A nanobody against a Lachnospiraceae ribonuclease H

A tyrosine marks the site on this ribonuclease H from a Lachnospiraceae bacterium. It sits on a helix, in a hydrophobic patch shared with leucine and isoleucine side chains. To one side lies a helical stretch rich in arginine, and to the other a strand bearing a glutamate. The binder is a nanobody (VHH) of 124 residues. Every structure here, and every gain, loss or tie in binding, is computed rather than measured.

Target sequence: MSDIFKVNVYIETDNGSRKKLYRGFGAAVEYIRKNKQRESRIVSGVCYGTWNLAYILALTGALNLLKSPCIVTIYSDNEHVCDSISSGRVNDWRRNGWRTAKGEPIANTEEWRELYKALSNHELHYMHSTGKSAYSVEIQDAIKEVRNKGGYYQQAFCDSRG

Starting nanobody sequence: QVQLVESGGGLVQAGGSLRLSCAASGRTSSIYAMGWFRQAPGKEREFVAAIKWDGDNTYYADSVKGRFTISRDNAKNTVYLQMNSLKPEDTAVYYCAAMISFGFEPREESYNYWGQGTQVTVSS

The predicted pose of the binder on its target:
């Protein structure tokens, strides 16, 4: 397997509360080409749900921008979703029909199914991040814009020549 | 947590065969794929073969295609590597590895748990 590209994904939400509420989410997808050119794209959206749901939607939106298998590094402060991926719990859920050990459907079953499809094409690494990234302002601005327009997902192309 | 124990290594003459086994224990329900890697003295560890845990998808390095066969027995939580037509160049420590998170079968960076290795020596 040769010519696998590395991609960085930076995920943020506009509210870290665990309560169900209207919240915005966004992700920056940074693609570094072989010639060291950077290309980035921003996805954003809104949902009514928990912080974890917003993270699932943001990560799915980011991965869906990728046209081919990549080595993806995810930068985020949401440890719940990333731990479910890195611990193999998502594989357990899929193998068990997306149910808990007690047999109840997991929370956000349909969103996890979509994320699983997006994940299964890539090599994934998680980097815990407690600070702002180079994309934080762009992500938060995109979140504000989609909230003002009342949309669910918006995609903005940001061509970084740096 | 997953633990992996290899067995079946040893000394064999060129042209011979060996069968390696890797028994997995612990949280084996989380396994996505299992693989074999090898490291000869003075060389980097290299991919040999892999198999997905819930399917029959297999992956082989070019150097072993047609000679090695990977298989699994999920009831025993065990993978096997049947090595035929062995060459002195196959001499190495063979490691079993388990992939829990998503990744690419030939890349060792995708594997989360590793066994201690078993020595295979092919005499000429």
């Amino acid at each position: 397997m040769s010519d696998i590209f590395k991609v960085n994904v930076y995920i943020e939400t506009d509210n870290g509360s665990r309560k169900k509420l209207y919240r915005g989410f966004g992700a920056a997808v940074e693609y570094i080409r072989k010639n060291k050119q950077r290309e980035s794209r921003i996805v954003s959206g809104v949902c009514y749900g928990t912080w974890n749901l917003a993270y699932i939607l943001a990560l799915t939106g980011a991965l869906n921008l990728l046209k081919s298998p990549c080595i993806v590094t995810i930068y985020s402060d949401n440890e719940h979703v990333c731990d479910s991926i890195s611990s193999g719990r998502v594989n357990d859920w899929r193998r068990n029909g997306w149910r808990t050990a007690k047999g109840e459907p997991i929370a956000n079953t349909e969103e996890w199914r979509e994320l699983y499809k997006a994940l299964s094409n890539h090599e994934l690494h998680y980097m815990h991040s407690t600070g702002k990234s180079a994309y934080s302002v762009e992500i938060q601005d995109a979140i504000k814009e989609v909230r003002n327009k009342g949309g669910y997902y918006q995609q903005a192309f940001c061509d970084s020549r740096g | 947590q997953v633990q992996l124990v290899e067995s079946g290594g040893g000394l064999v003459q060129a042209g011979g065969s060996l069968r390696l086994s890797c028994a997995a224990s612990g949280r084996t329900s989380s396994i996505y794929a299992m693989g074999w890697f090898r490291q000869a003295p003075g060389k980097e560890r290299e991919f040999v073969a892999a198999i997905k845990w819930d399917g029959d998808n297999t992956y082989y390095a070019d150097s072993v295609k047609g000679r090695f066969t990977i298989s699994r027995d999920n009831a025993k939580n065990t993978v096997y590597l049947q090595m035929n037509s062995l060459k002195p160049e196959d001499t190495a420590v063979y490691y079993c590895a388990a992939m829990i998170s998503f990744g690419f079968e030939p890349r060792e960076e995708s594997y989360n748990y590793w066994g201690q290795g078993t020595q295979v020596t092919v005499s000429s």

Residues are numbered sequentially along each chain, without an antibody numbering scheme. At the start, the binder's CDR1 and Asp54 of CDR2 meet the target between Ser87 and Arg95. In CDR3, Phe102 lies against target Tyr116 and its neighbours, while Phe104, Arg107 and Ser110 gather around target Glu123. Each mutant is made from the working design, the best so far, and compared with it.

1. Under D54E, predicted binding to the target is essentially unaffected. Binder Asp54 in CDR2 forms salt bridges with target Arg94 and Arg95 and rests against Arg95. Glutamate does the same, and binder Ile100 picks up a contact with target Ser87. The long, flexible arginines can probably accommodate a carboxylate at either reach. The starting sequence remains the working design.

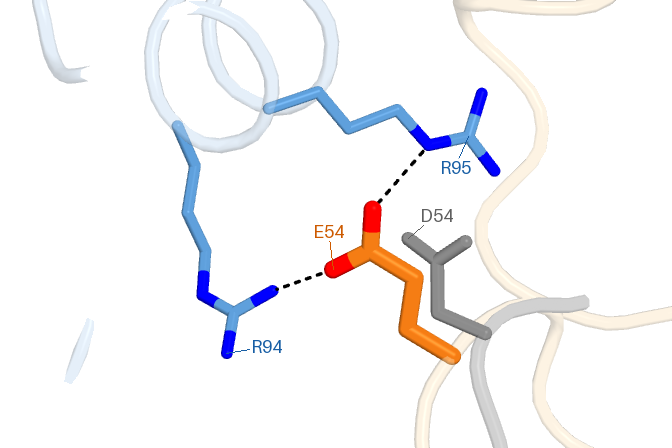
D54E beside target Arg94 and Arg95, with the old side chain in gray, the new one in orange and the target's residues in blue. The close-ups each come from a single predicted structure, whose polar contacts are dashed; a bond that most other predictions lack is treated as absent in the text.

2. Consider S110E. Relative to the working design, the predicted affinity is sharply lowered. Binder Ser110 in CDR3 hydrogen bonds to target Glu123, whereas the mutant cannot be placed on the target with confidence. A likely reason is that a small hydrogen-bond donor gives way to a larger, negative group facing another carboxylate. Ser110 stays.

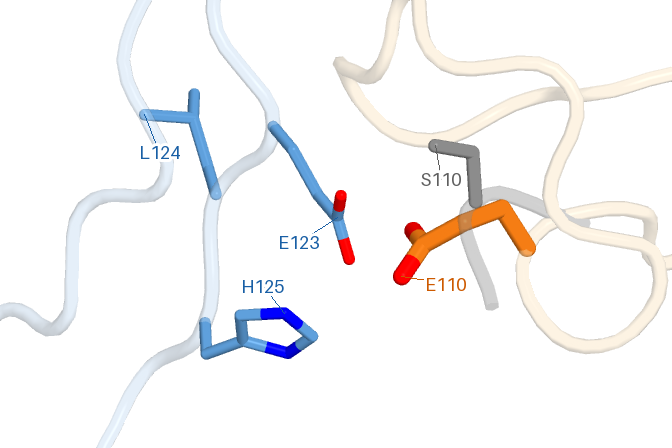
S110E with target Glu123, Leu124 and His125.

3. If Y32R is applied to the binder, binding is predicted to go up. Binder Tyr32 in CDR1 only grazes target Asn91, Tyr116 and Ser120. Arginine lies against Asn91 and hydrogen bonds to Tyr116, so its flexible stem and polar tip seem to engage a surface that the rigid ring merely approaches. Binder Ile100 also trades its backbone hydrogen bond to target Asn91 for packing against Ser87. Y32R enters the working design.

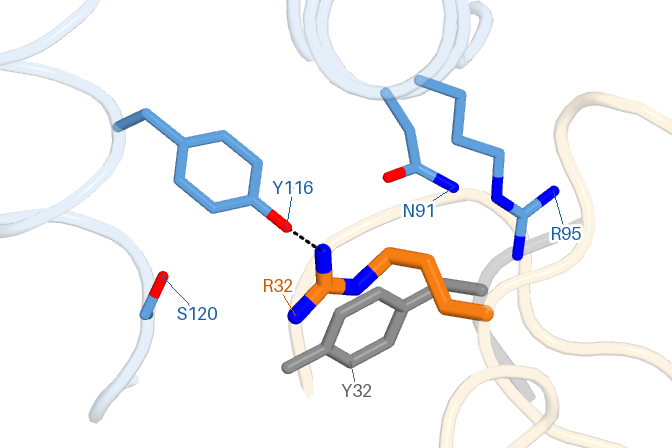
Y32R with target Asn91, Arg95, Tyr116 and Ser120.

4. The I100V mutant looks like an improvement in the prediction. Binder Ile100 in CDR3 rests on target Ser87, and valine rests on Gly88 instead. The adjacent binder residue, Ser101, gains a hydrogen bond to the backbone of target Ile85 and a contact with Ser86. Trimming a carbon while keeping the branched shape may let the loop settle closer to this helix end. I100V is carried forward with Y32R.

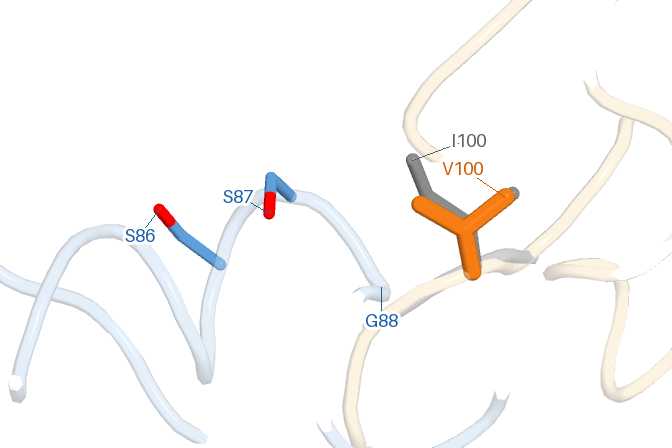
I100V with target Ser86, Ser87 and Gly88.

5. Introduce R32K and the result is a steep decline in predicted binding. The contacts of binder Arg32 with target Asn91 and Tyr116 have no counterpart to examine, because the lysine mutant yields no reliable pose. Positive charge alone is evidently insufficient, and arginine's longer reach and flat guanidinium group may be what count. Since the original tyrosine supports a complex with little contact, the lost hydrogen bond cannot be the whole explanation. Arg32 is retained.

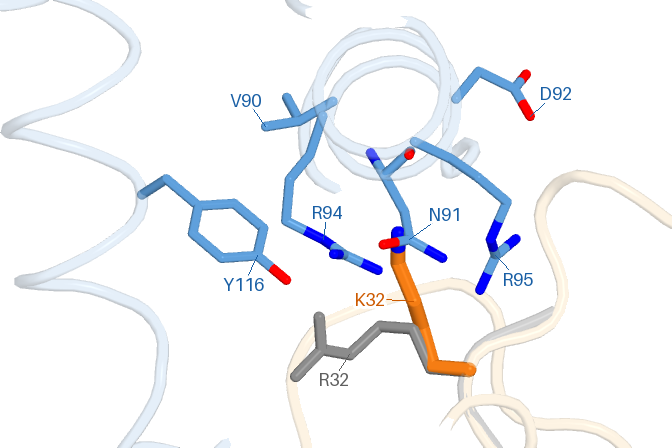
R32K, overlaid on the working design's pose, with target Asn91, Asp92, Arg95 and Tyr116.

6. The verdict on F102W is that it seems to hurt modelled binding severely. Binder Phe102 nestles among target Ile85, Tyr116, Leu119, Ser120 and Leu124, and its backbone hydrogen bonds to that of Leu124. Tryptophan keeps all of this and also reaches target Val90, but binder Ser101 loses its bond to the Ile85 backbone. The larger ring may crowd the patch and displace the loop, so touching more of the target need not mean a better fit. Phe102 stays.

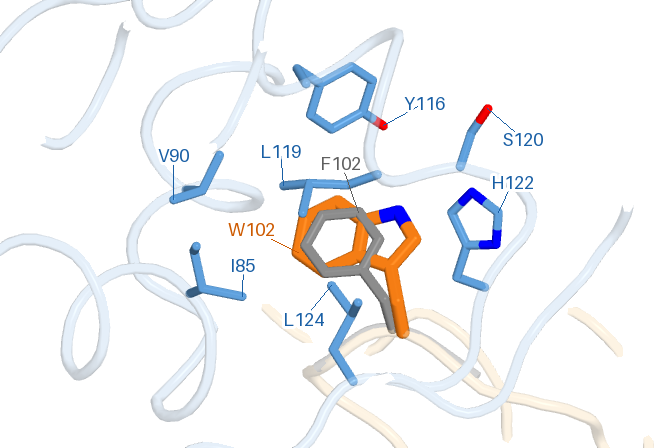
F102W among target Ile85, Val90, Tyr116, Leu119, Ser120 and Leu124.

7. Under I31P and D54A together, predicted binding is worse. Binder Ile31 loses its backbone hydrogen bond to target Arg95, position 54 loses its salt bridges to Arg94 and Arg95, and neither new residue keeps steady contact. CDR1 loosens further, as binder Ser29 releases target Arg95, Ser30 leaves Gly88 and Arg27 moves away from the like-charged Arg89. Proline restricts the backbone and alanine has no charge, so either could contribute. Neither edit is kept.

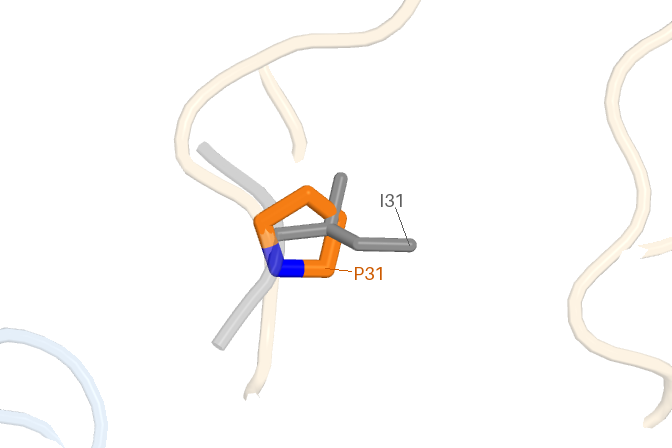
The I31P edit, with no target residue near enough to be drawn.

8. Consider E109K. The modelled affinity for the target is greatly lowered. Binder Glu109 in CDR3 only brushes target Glu123 and His125, and lysine only brushes Glu123, while binder Ser101 loses its hydrogen bond to the target Ile85 backbone. A positive charge near Glu123 might seem attractive, but no salt bridge forms. These small changes do not account for so large a loss, and an effect on the shape of the loop is only a guess. Glu109 remains.

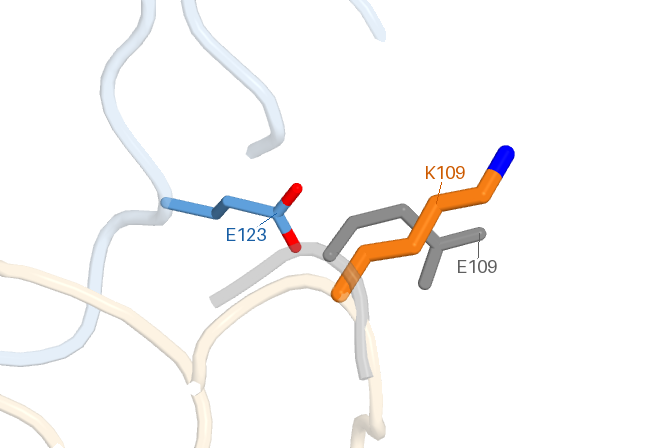
E109K beside target Glu123.

9. If F102N is applied, binding is expected to fall steeply. Binder Phe102 covers the hydrophobic patch around target Ile85, Tyr116, Leu119 and Leu124, and without it no dependable pose emerges. Asparagine is probably too small and too polar to cover that surface. Taken with the tryptophan result, this suggests a requirement for both the right size and a nonpolar character. The working design is unchanged.

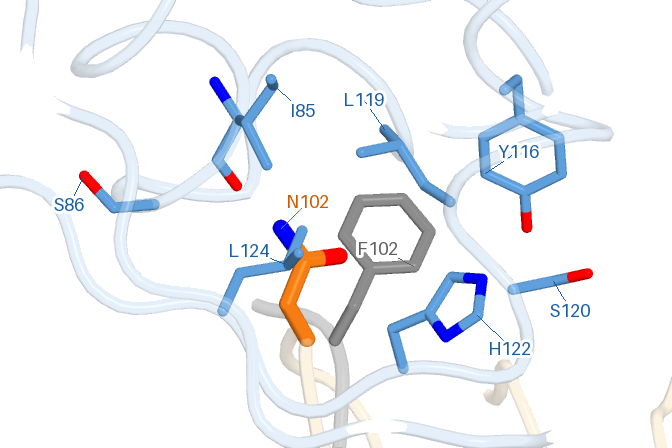
F102N with target Ile85, Tyr116, Leu119, Ser120 and Leu124.

10. The mutant combining D54E and N112Q looks like a step forward in predicted binding. Binder Glu54 bridges to target Arg94 and Arg95 just as aspartate does, and Gln112 in CDR3 skims target Ser86 just as asparagine does. The contacts therefore leave the gain unexplained. D54E alone is neutral in the starting sequence, but that background differs and N112Q is not tested alone, so the credit belongs to the pair. Both edits join the working design.

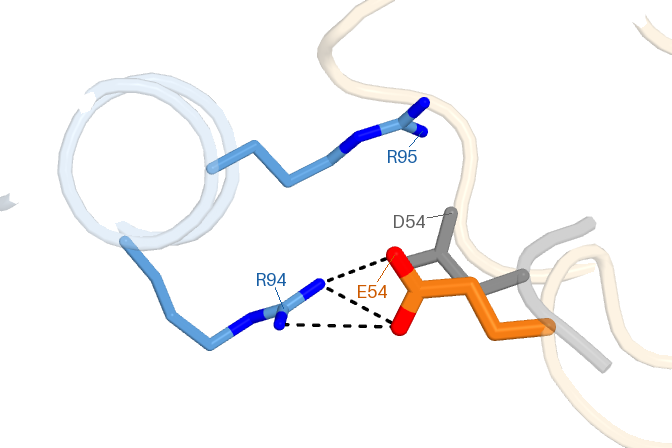
D54E, in the mutant also carrying N112Q, with target Arg94 and Arg95.

11. Introduce R27E and F102L, and what follows is a large decline in computed binding. Binder Arg27 in CDR1 hydrogen bonds to the backbone of target Ser87 and forms a salt bridge with Asp92, although it lies near the like-charged Arg89. Glutamate could suit Arg89 but would be expected to repel Asp92, while leucine at binder position 102 offers the hydrophobic patch less surface than a ring. With no trustworthy pose and two changes at once, the cause cannot be assigned. Both edits are dropped.

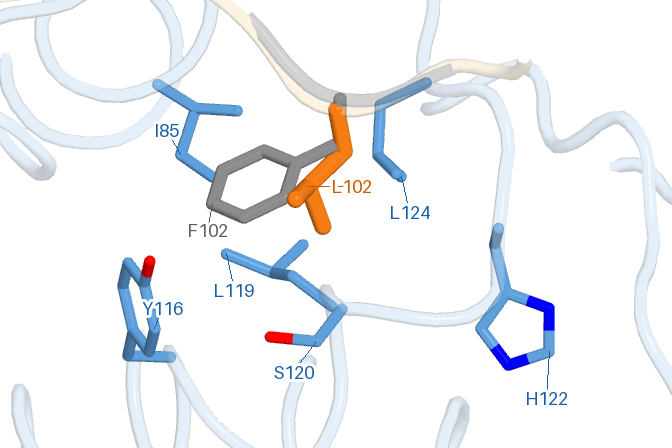
F102L, overlaid on the working design's pose, with target Ile85, Tyr116, Leu119 and Leu124.

12. As for S30D with R32W, the pair seems to hurt predicted binding badly. In the working design, binder Ser30 sits against target Gly88 and hydrogen bonds through its backbone to Asn91 and Asp92, while Arg32 engages Asn91 and Tyr116. The model finds no convincing placement for the mutant. Aspartate may bring negative charge too near target Asp92, and tryptophan may be too broad for the space arginine occupies, but the two effects are not separated. Neither edit is adopted.

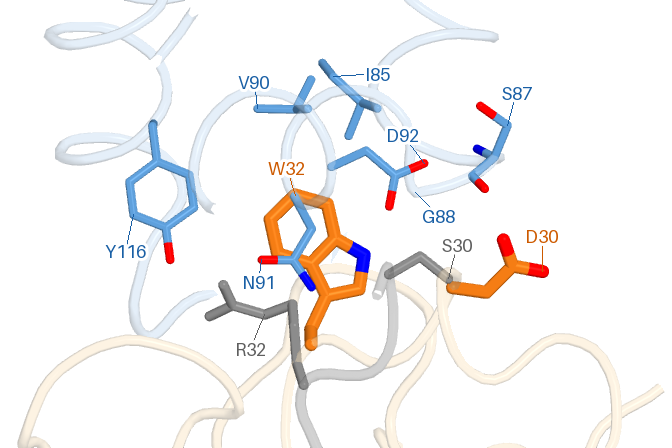
R32W and S30D with target Gly88, Asn91, Asp92 and Tyr116.

13. Under G103D, modelled binding is far worse. Binder Gly103, between the two phenylalanines of CDR3, makes a main-chain hydrogen bond with the backbone of target His122. The mutant's position on the target is left uncertain. Glycine may permit a close approach or a backbone conformation that aspartate cannot, and the added charge would lie near target Glu123. Gly103 stays.

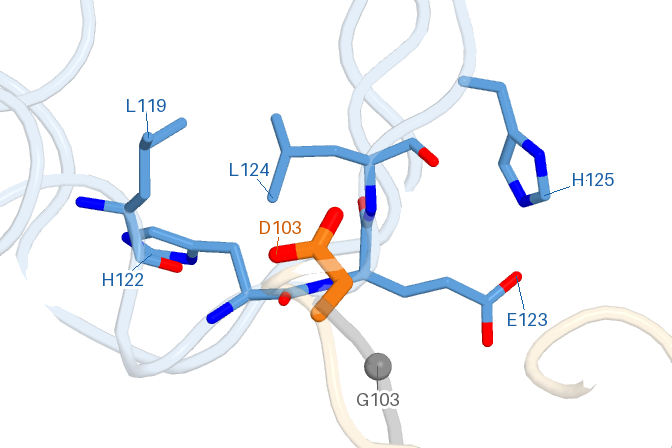
G103D, overlaid on the working design's pose, with target His122, Glu123, Leu124 and His125.

14. Consider E54W. Compared with the working design, the predicted affinity is much lower. Binder Glu54 pairs with target Arg94 and Arg95, whereas tryptophan only leans on Arg95. A backbone hydrogen bond to target Asn91 is also lost at binder Ile31 and gained at Val100. Aromatic rings can stack well on arginine, but here that seems a poor substitute for the salt bridges that either acidic residue provides. Glu54 is retained.

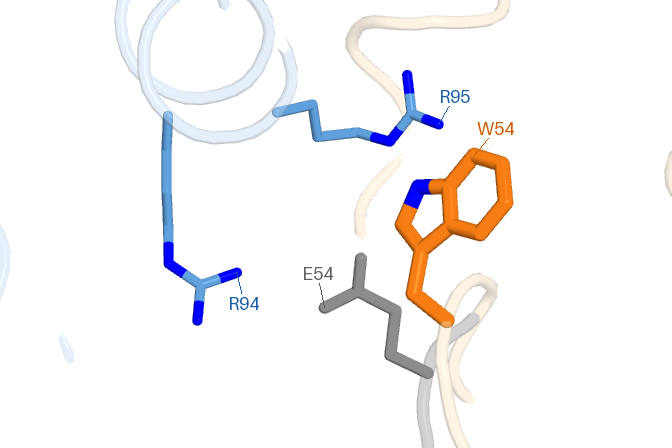
E54W beside target Arg94 and Arg95.

15. If F102Y and S110G are applied together, predicted binding goes down by a wide margin. Binder Tyr102 touches only target Tyr116 and Leu119, giving up Ile85, Ser120 and Leu124, including the backbone bond to Leu124. Glycine at 110 cannot make serine's hydrogen bond to target Glu123. Backbone bonds from binder Ser30, Ile31 and Gly103 to target Asp92, Asn91 and His122, respectively, also vanish. The tyrosine hydroxyl may fit the patch poorly, or glycine may loosen CDR3, and this mutant cannot distinguish the two. Neither edit is kept.

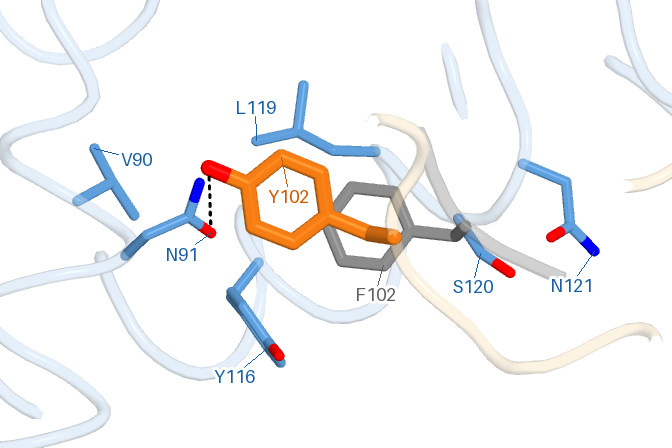
F102Y, with the old binder overlaid on the new pose, near target Val90, Asn91, Tyr116 and Leu119.

16. The E108P mutant looks like a tie in the prediction. Neither glutamate nor proline at this CDR3 position of the binder makes lasting contact with the target. The loop apparently tolerates both the lost charge and the stiffer backbone here, in contrast to its response to lysine at neighbouring position 109. The working design keeps Glu108.

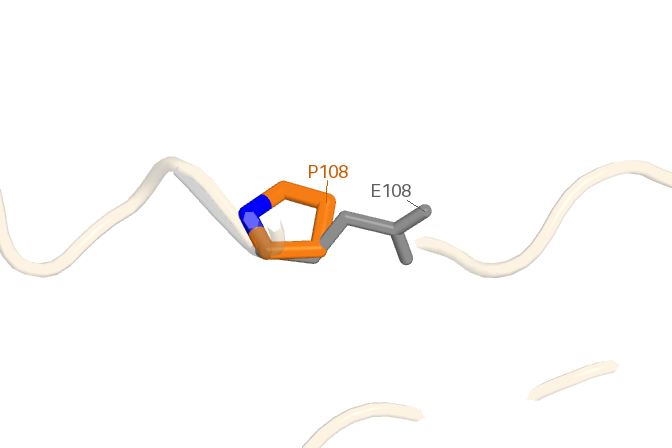
The E108P edit, with no target residue near enough to be drawn.

17. Introduce S29Y and F102I, and the outcome is a major decline in expected binding. Binder Ser29 in CDR1 hydrogen bonds to target Asp92 and, through its backbone, to Arg95, while Phe102 covers the hydrophobic patch. No credible pose is found for the mutant. Tyrosine may be too bulky to replace serine, and branched isoleucine may not reproduce the flat phenyl ring, though neither is tested alone. Both edits are discarded.

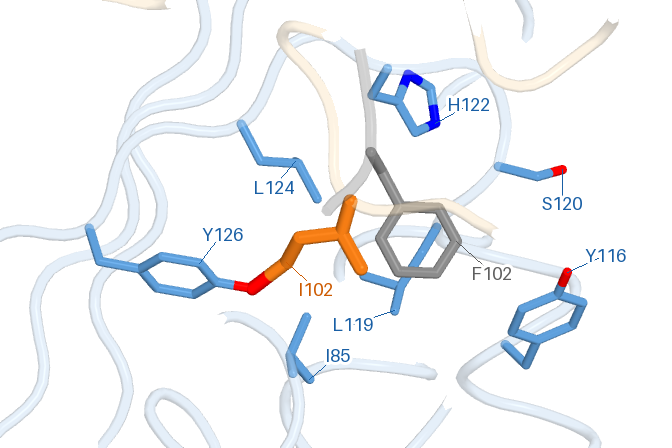
F102I with target Ile85, Tyr116, Leu119, Ser120 and Leu124.

The best design overall is the mutant from paragraph 10, carrying Y32R, D54E, I100V and N112Q. It is predicted to bind far better than the starting nanobody, and its interface is modelled with confidence.

Final nanobody sequence: QVQLVESGGGLVQAGGSLRLSCAASGRTSSIRAMGWFRQAPGKEREFVAAIKWEGDNTYYADSVKGRFTISRDNAKNTVYLQMNSLKPEDTAVYYCAAMVSFGFEPREESYQYWGQGTQVTVSS

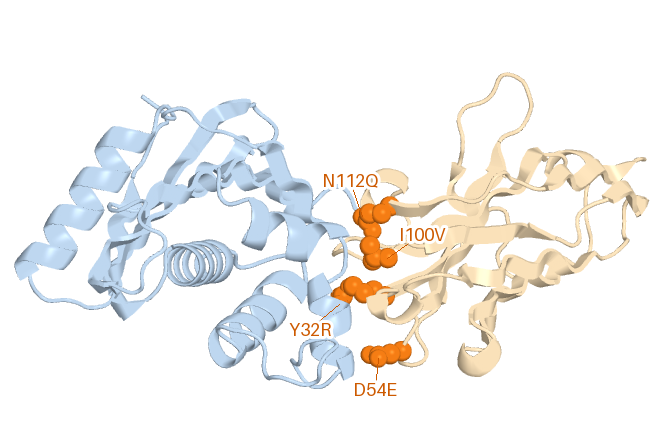
The whole final complex, with the target in pale blue, the binder in pale orange and the side chains that differ from the start as orange spheres.

For the target's hydrophobic patch of Ile85, Tyr116, Leu119 and Leu124, the predictions favor phenylalanine at binder position 102. Tryptophan and asparagine each fare far worse, as do leucine, isoleucine and tyrosine in combination with other edits. Glycine is preferred at binder position 103, where the backbone pairs with target His122, and valine over isoleucine at 100, beside target Gly88. Around target Glu123, the favored design keeps Ser110 as a small hydrogen-bond donor, along with the salt bridge from Arg107 and the packing of Phe104, although those two are untested.

On the polar side, the predictions favor a carboxylate at binder position 54 for target Arg94 and Arg95, with glutamate accompanied by Gln112 in the best design. They favor arginine at 32 for target Asn91 and Tyr116. Binder Arg27, Ser29, Ser30 and Ile31 supply a salt bridge and hydrogen bonds around target Asp92, and appear worth keeping, though they are changed only in paired edits. The predictions argue against acidic residues at binder positions 103 and 110, lysine at 32 or 109, and trading salt bridges for aromatic bulk at 54.